# Designing a minibinder against a PadR family regulator

The target was a PadR family transcriptional regulator from Faecalibaculum rodentium.

Target sequence: MYENDLPLTESMFYILLALHEPRHGYAITQAVEQMTCSRVKLGAGTLYGALKTMQKKGWIEPCGEAPGSRGKKEYRLTREGSEVFEAETERMKEALKNAERVL

Starting binder: GLSRRRTVRIFIEALDRIADRYNPEEYEDDFYDYAVGVLRRDARDDREVYEALLEELEDMIDFFGDDEDMASLVRMLRRLRRRIRRRLQ

Structure prediction before any mutation:
């Protein structure tokens, strides 16, 4: 259980979502902007801080081979990153189910 | 003294000030003035400020260093690293 890690910040959630496919840093921001219709825009500092934190927590890691990036460093989810993402998703489902009692 | 957590937060804020610019490299002095100015409020002396900045600059350069899409930002960070290293000598 990842109780002490939840809730994720919105930035961390969407970065983990985008990294269900390996991506280099700038591509992460593009994917997040696209999937949120430009509501979530990751600044360079926010991206750096989030990636640094998630790499330290063991949720993401550099890829050894970087397909399609011309040798750029990409990131991918670890097993732990996938698990914390799923835990946050389940937390959100529970919150939504409870909110629907009054919506 | 400076805490690592506060230092990282200040660094994130300094970077986000330039995130919407066409060329982050042109804002090297703005970044320097903001980061140094805020860190000085909590630091014991300027050496502590420069050592904290250098540590975060090294981490950022390593983190983004080969990303072509971040090239202008990384060039700015490398120039700042050189500038801070000179201050520590």
């Amino acid at each position: 259980m990842y109780e002490n890690d939840l809730p994720l910040t919105e930035s961390m959630f969407y970065i983990l979502l985008a990294l269900h496919e390996p991506r280099h840093g700038y591509a992460i921001t593009q994917a997040v902007e696209q999937m949120t219709c430009s509501r979530v825009k990751l600044g360079a500092g926010t991206l750096y801080g989030a990636l640094k934190t998630m790499q330290k927590k063991g949720w993401i890691e550099p890829c050894g081979e970087a397909p399609g990036s011309r040798g750029k460093k990409e990131y991918r989810l670890t097993r732990e990153g996938s698990e914390v993402f799923e835990a946050e998703t389940e937390r959100m489902k529970e919150a939504l189910k409870n909110a629907e009692r009054v919506l | 003294g400076l805490s690592r957590r506060r230092t990282v937060r200040i660094f994130i804020e300094a970077l986000d000030r330039i995130a919407d610019r066409y060329n982050p490299e042109e804002y090297e002095d703005d970044f320097y003035d903001y980061a140094v100015g805020v860190l000085r409020r909590d630091a014991r002396d300027d050496r502590e400020v420069y050592e904290a900045l250098l540590e975060e600059l090294e981490d950022m350069i390593d983190f983004f260093g080969d990303d072509e899409d971040m090239a202008s930002l990384v060039r700015m960070l490398r120039r700042l690293r050189r500038r801070i290293r000179r201050r520590l000598q």

All structures and binding effects described here were inferred by computation rather than observed.

## Helix 3 and the loop that follows

Step 1 made F64H and D69E in the starting binder. Phe64 had rested on the target's Tyr48, while Asp69 had touched its Tyr26 and formed a salt bridge with its Lys72. Checked in silico, the pair looked like a downgrade. The variant could not be placed reliably on the target. A more polar ring at 64 may have suited Tyr48 poorly, though neither mutation was tested alone.

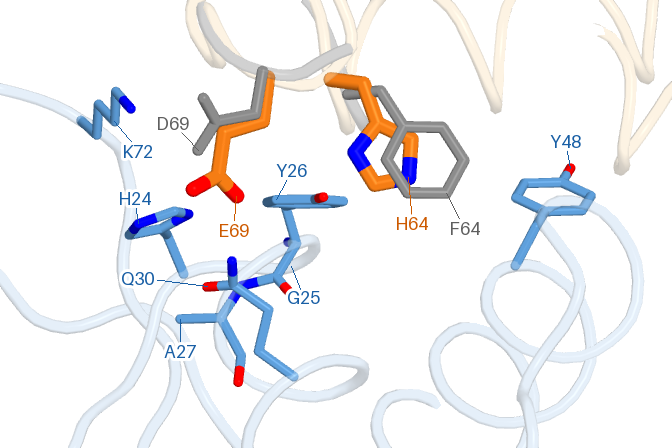
F64H and D69E, laid onto the earlier pose near target Tyr26, Tyr48 and Lys72, with old side chains gray, new ones orange and target residues blue. Here and below, any dashes link polar atoms that lie close in one sampled model; some don't hold up in repeat predictions, and the text doesn't count them.

Step 2 made M60Q and F63L. The binder's Met60 and Phe63 had both contacted target Tyr48, and Phe63 also reached Leu51 and Tyr75. With these mutations, the binder was predicted to hold the target less firmly. No trustworthy pose emerged, perhaps because two hydrophobic contacts with Tyr48 had been altered at once.

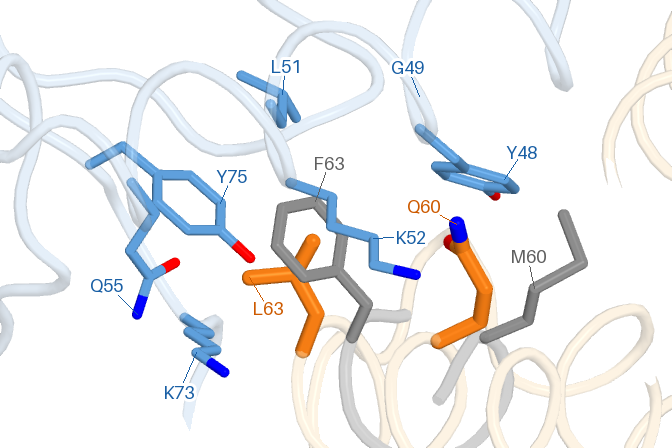
M60Q and F63L near target Tyr48, Leu51 and Tyr75.

Step 3 looked at D59M and F64Y, where Asp59 had paired with target Lys52 and Phe64 had met Tyr48. The predicted call was essentially no change in binding. Met59 lay against the target's Tyr48 and Lys52, while Tyr64 touched its Leu47 and hydrogen-bonded to its Ala44 backbone. New contacts may have offset the lost salt bridge.

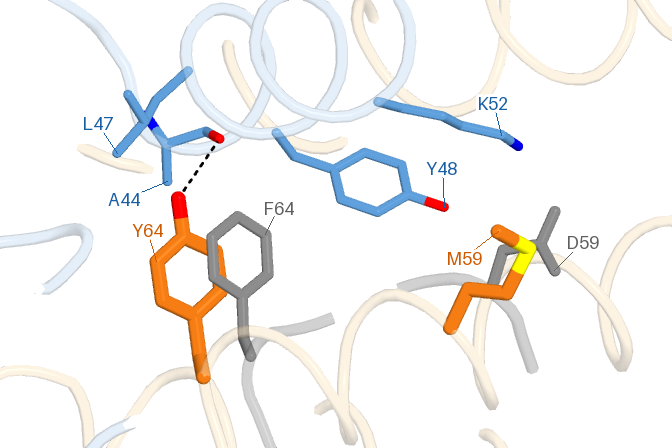
D59M and F64Y with target Ala44, Leu47, Tyr48 and Lys52.

## The rim and the face toward Tyr48

Step 4 made D62E and L73I, at binder residues that had only grazed target Lys73 and Ala44, respectively. It seemed that the pair left predicted affinity where it was. Glu62 made no lasting contact and Ile73 still only brushed Ala44, so these conservative changes probably had little to disturb.

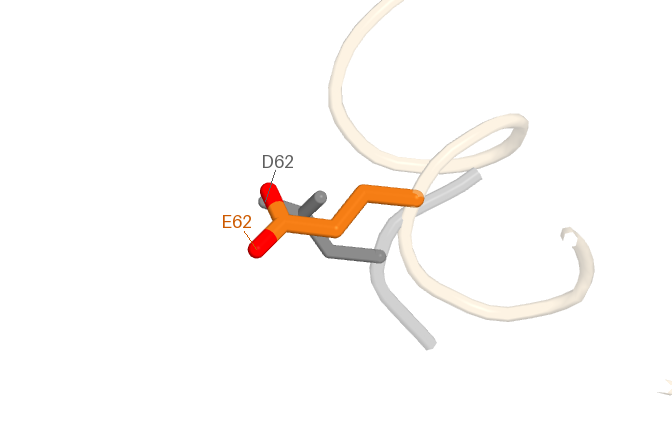
D62E, with no target residue close enough to be drawn.

Step 5 made L15R and L73F. Leu15, in helix 1, had covered target Ala44 and Gly45, and Leu73 had skimmed Ala44. In this variant, predicted recognition of the target was poorer. Its placement was uncertain. Alanine and glycine offer no charged partner for arginine, although the bulkier Phe73 could also have been responsible.

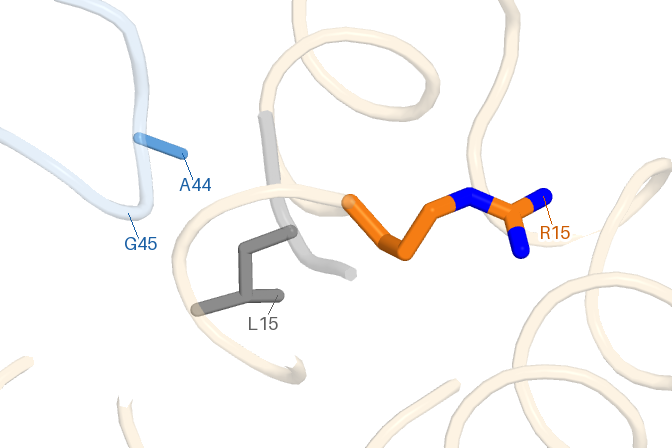
L15R, laid onto the earlier pose beside target Ala44 and Gly45.

Step 6 made R4K and F63Q. Arg4 had sat near the like-charged target Lys52, and Phe63 against Tyr48, Leu51 and Tyr75. Checked computationally, this looked like a wash. Lys4 kept the unfavorable charge pairing. Gln63 lost target Tyr48 but retained the other two neighbors and hydrogen-bonded to Tyr75, suggesting that an aromatic ring was dispensable here.

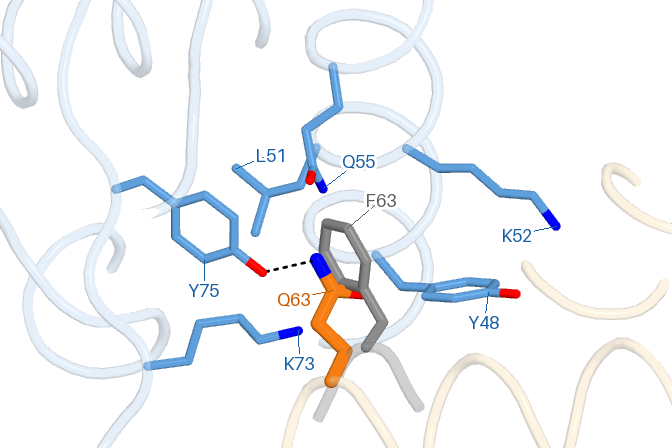
F63Q among target Tyr48, Leu51 and Tyr75.

Step 7 combined F63E, at that same three-residue patch, with D69E, where aspartate had met target Tyr26 and Lys72. The modelled binder held the target about as firmly as before. Glu63 formed a salt bridge with target Lys73 and a hydrogen bond with Tyr75, plausibly compensating for lost hydrophobic contact. Glu69 kept both partners, which pointed toward F64H as the likelier problem in step 1.

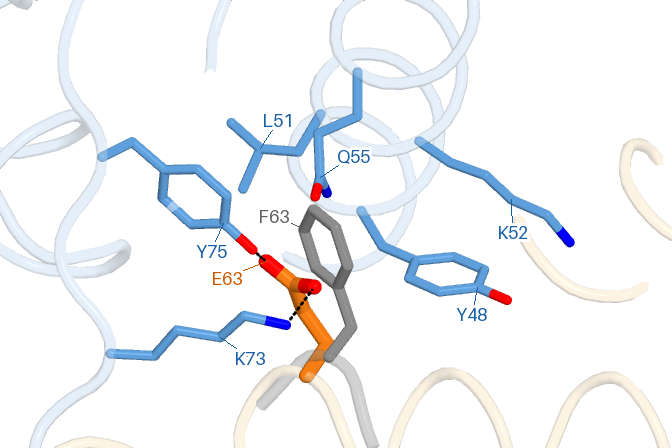
F63E near target Leu51, Lys73 and Tyr75.

Step 8 looked at E68S and D69Q in the loop. Glu68 had brushed target Arg70 and Lys72, and Asp69 had contacted Tyr26 and Lys72. The prediction was no real effect on binding. Ser68 had no steady partner and Gln69 kept only Tyr26, so the salt bridge, probably exposed to water, appeared to be worth little. The starting binder was still the current lead.

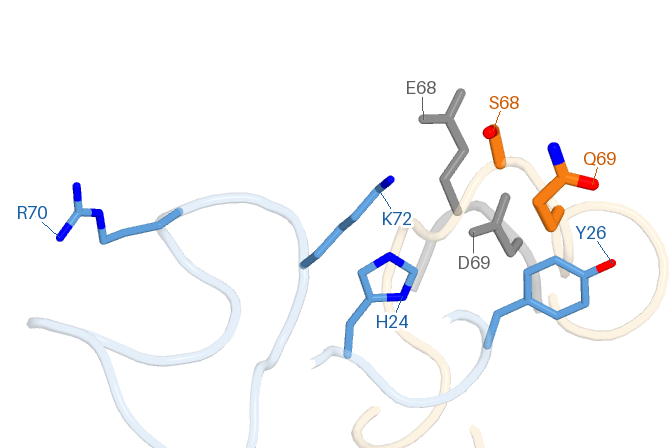
E68S and D69Q near target Tyr26, Arg70 and Lys72.

Step 9 made I12V and F63M. Ile12 had touched target Gly45 and Gly49, and Phe63 had lain against Tyr48, Leu51 and Tyr75. The pair appeared to leave predicted affinity much higher, and this variant became the current lead. Val12 touched only Gly45, while Met63 kept all three partners. The binder's Phe11 and Asp59 also met Tyr48, but they had done so in neutral variants too. A smaller residue at 12 and a flexible one at 63 may have let the helices seat better, though their contributions could not be separated.

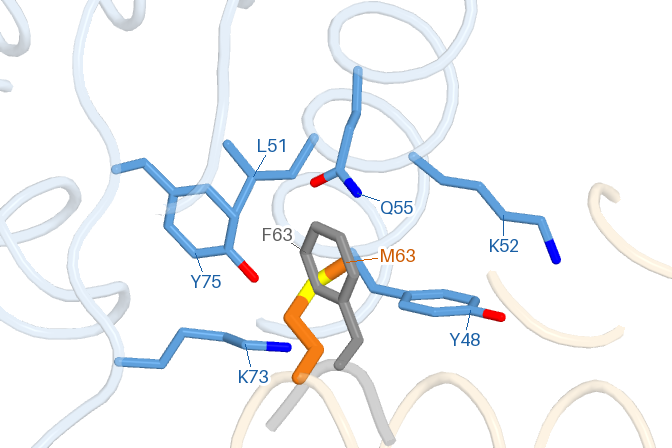
F63M against target Tyr48, Leu51 and Tyr75.

## The loop and helix 1

Step 10 added D46E and D69G. In the current lead, Asp46 had no steady target contact and Asp69 touched only target Tyr26. In the resulting variant, predicted recognition was better, and it became the current lead, carrying all four mutations. Glu46 remained out of contact, and Gly69 hardly reached Tyr26. However, the binder's Asp66 now met target Lys72, and Asp67 gained contact with His24 and a hydrogen bond to the Gly25 backbone. Glycine may have let the loop settle closer, although an indirect effect of Glu46 could not be excluded.

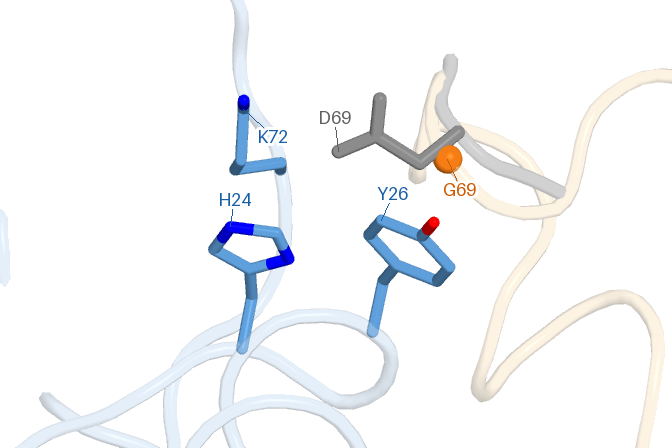
D69G near target His24, Tyr26 and Lys72.

Step 11 made L15K and E68R. Leu15 had rested on target Gly45, and Glu68 had no regular partner. Checked in silico, this looked like a major downgrade. Lys15 still reached Gly45, but Arg68 lay near the target's Arg70, and the binder's Asp66 lost Lys72. Charge repulsion was a plausible cause, as was a positive charge at 15, echoing step 5.

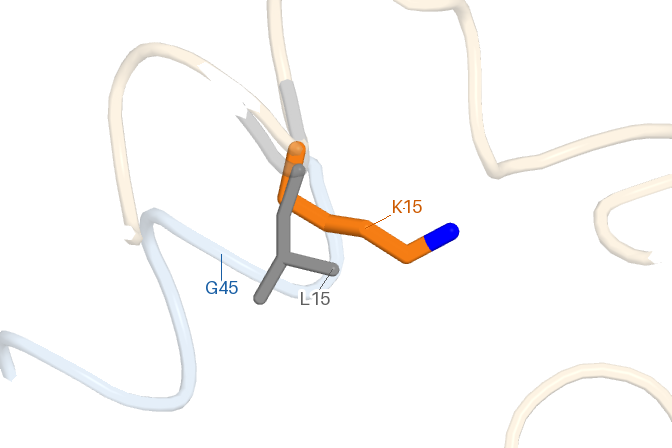
L15K beside target Gly45.

## Helix 3 against the hydrophobic patch

Step 12 made E56R and F64N. Glu56 had hydrogen-bonded to target Tyr48 and paired with Lys52, while Phe64 now contacted Gly25, Leu47, Tyr48 and Leu51. With these mutations, the binder was predicted to hold the target far less firmly. Arg56 still bonded to Tyr48 but placed a positive charge beside Lys52, and Asn64 merely skimmed target Gly25 and Tyr26. Either the reversed charge or the vacated hydrophobic site could have explained the loss.

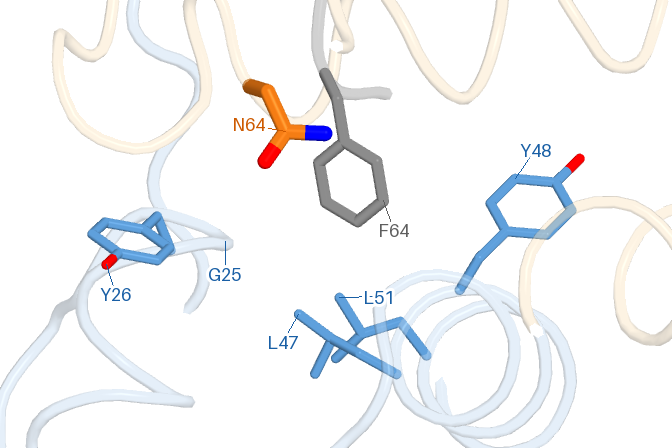
F64N near target Gly25, Tyr26, Leu47, Tyr48 and Leu51.

Step 13 looked at M63I and F64Y. Met63 had spanned target Tyr48, Leu51 and Tyr75, next to Phe64 in its four-residue site. The predicted call was sharply reduced binding. Ile63 reached only Tyr48. Tyr64 bonded to the target's Ala44 backbone but lost Tyr48 and Leu51. Branched isoleucine probably lacked methionine's reach, and the tyrosine hydroxyl may have drawn the ring out of position.

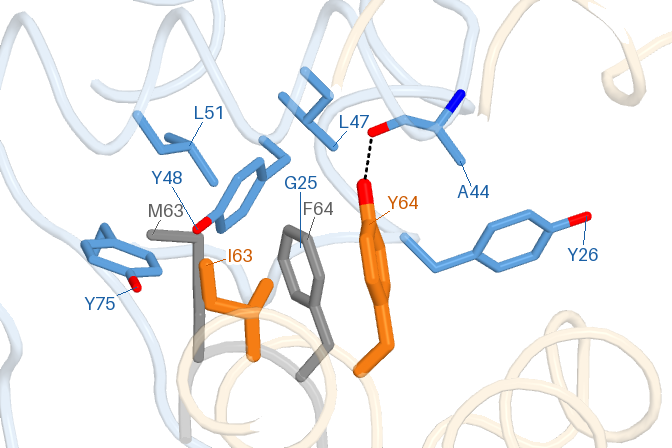
M63I and F64Y with target Ala44, Leu47, Tyr48, Leu51 and Tyr75.

Step 14 paired A19E with F64Y. Ala19 had lightly touched target Gly43 and Ala44, and Phe64 had met Gly25, Leu47, Tyr48 and Leu51. The pair seemed to leave predicted affinity much lower. Both new residues hydrogen-bonded to the target backbone, yet Tyr64 lost Gly25 and Leu51, and the binder's Asp16 lost contact with Gly43. Added hydrogen bonds apparently did not repay the disturbed fit. F64Y had been tolerated in step 3, so its cost may have depended on the lead or on the accompanying mutation.

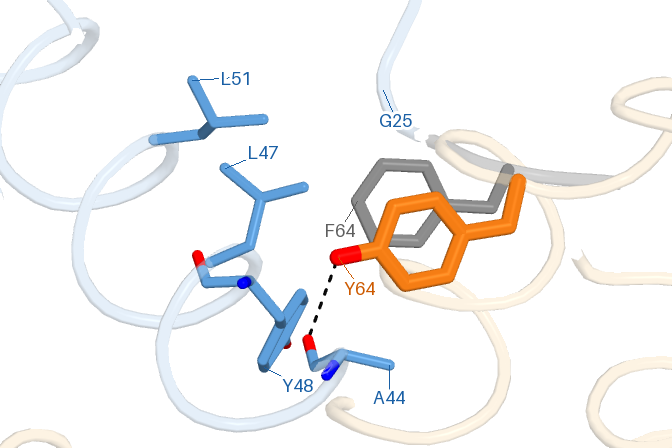
F64Y with target Gly25, Ala44, Leu47, Tyr48 and Leu51.

Step 15 made M63V and M70V, replacing methionines that had contacted the target's Tyr48, Leu51 and Tyr75, and its Tyr26, respectively. In this variant, modelled recognition was far poorer. Val70 kept Tyr26, but Val63 fell short of Tyr75, and the binder's Phe11 and Met60 each lost a contact. As with isoleucine, insufficient reach at 63 was a likely contributor.

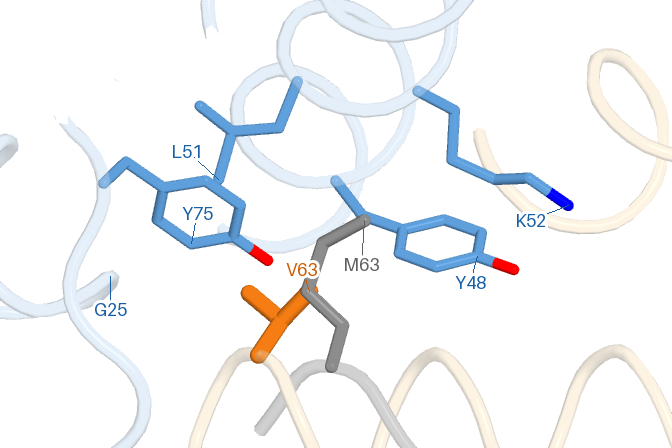
M63V near target Tyr48, Leu51 and Tyr75.

## Around Gly45, His24 and Tyr75

Step 16 made V12L and D67N. Val12 had sat on target Gly45, and Asp67 had hydrogen-bonded to His24 and the backbone of Gly25 and Tyr26. Checked computationally, the pair looked like a large downgrade. Leu12 reached further, to target Tyr48 and Gly49, but the binder's Asp16 lost its hold on Gly43 and Gly45. Asn67 lost the Gly25 bond. Leucine may have propped helix 1 away, and asparagine offers one fewer oxygen to accept backbone hydrogen bonds.

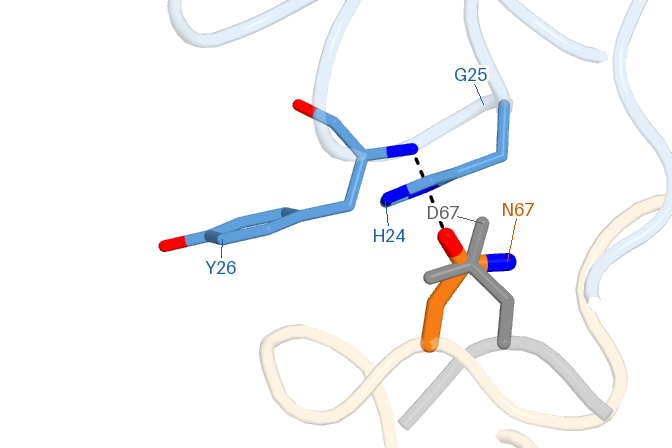
D67N beside target His24, Gly25 and Tyr26.

Step 17 made V12W and D59Y. Val12 had contacted target Gly45, while Asp59 had touched Tyr48 and paired with Lys52. With both mutations, the binder was expected to hold the target much less firmly. No dependable pose was found. Tryptophan was probably too large for the close approach to Gly45, though Tyr59 also added bulk and removed a charge.

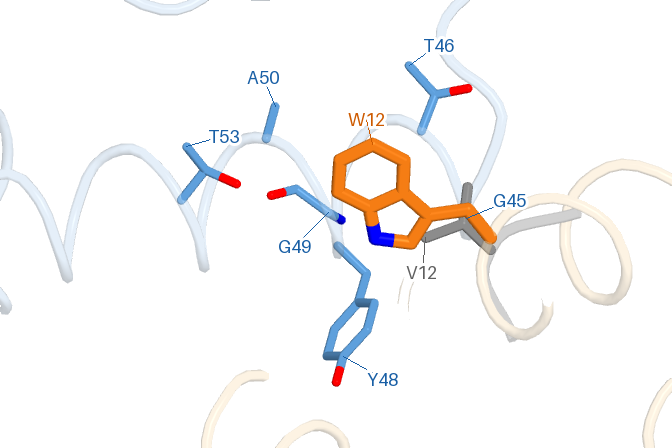
V12W near target Gly45, Thr46, Tyr48 and Gly49.

Step 18 looked at A19V and M63H. Ala19 had grazed target Gly43 and Ala44, and Met63 had spanned Tyr48, Leu51 and Tyr75. The predicted call was reduced binding. Val19 made no steady contact, while His63 kept all three partners and added a hydrogen bond to Tyr75. The contacts did not explain the loss.

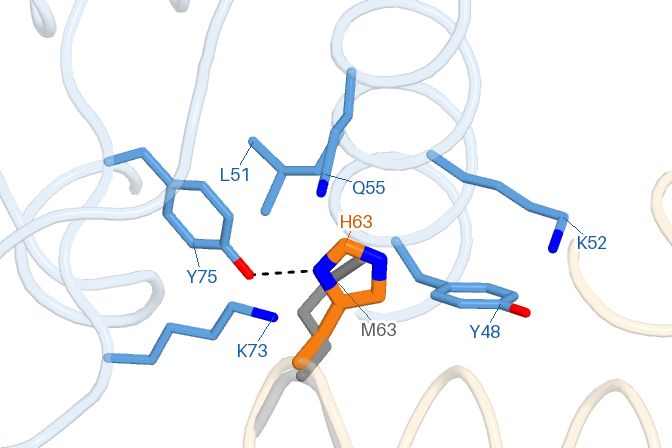
M63H among target Tyr48, Leu51 and Tyr75.

## What the target wanted

The best design was the lead from step 10, carrying I12V, D46E, F63M and D69G. It was predicted to bind far better than the start, with a confidently modelled interface.

Final binder: GLSRRRTVRIFVEALDRIADRYNPEEYEDDFYDYAVGVLRRDARDEREVYEALLEELEDMIDMFGDDEGMASLVRMLRRLRRRIRRRLQ

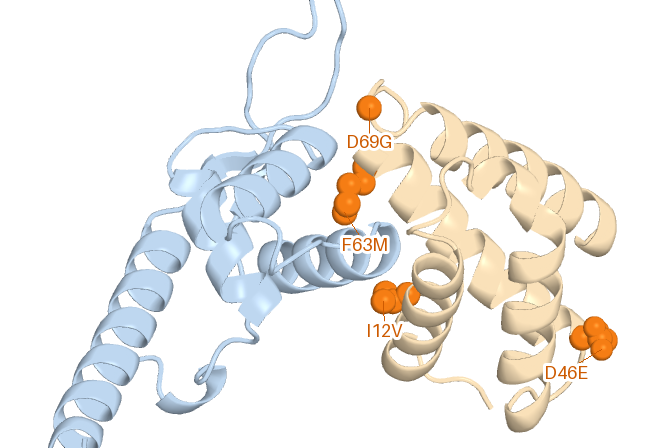
The final complex, with the target pale blue, the binder pale orange and side chains that differ from the start as orange spheres.

The predictions favored a hydrophobic center around target Tyr48, supplied by the binder's Phe11, Met60, Met63 and Phe64. The best designs had long, flexible methionine at 63, reaching target Leu51 and Tyr75, and phenylalanine at 64. Over target Gly45, they had compact Val12 and uncharged Leu15, with Asp16 hydrogen-bonding to Gly45 and Thr46.

Around that center, the predictions favored acidic residues: the binder's Glu56 and Asp59 toward target Lys52, and Asp67 toward His24 and the Gly25 and Tyr26 backbone. Binder position 69 needed no charge, and glycine there accompanied a better predicted fit.

Because mutations came in pairs, the cautions remained inferences. The predictions argued against bulk at binder position 12, positive charge at 15, 56 or 68, branched aliphatic residues at 63, and trading the hydrophobic contacts of Phe64 for polar ones.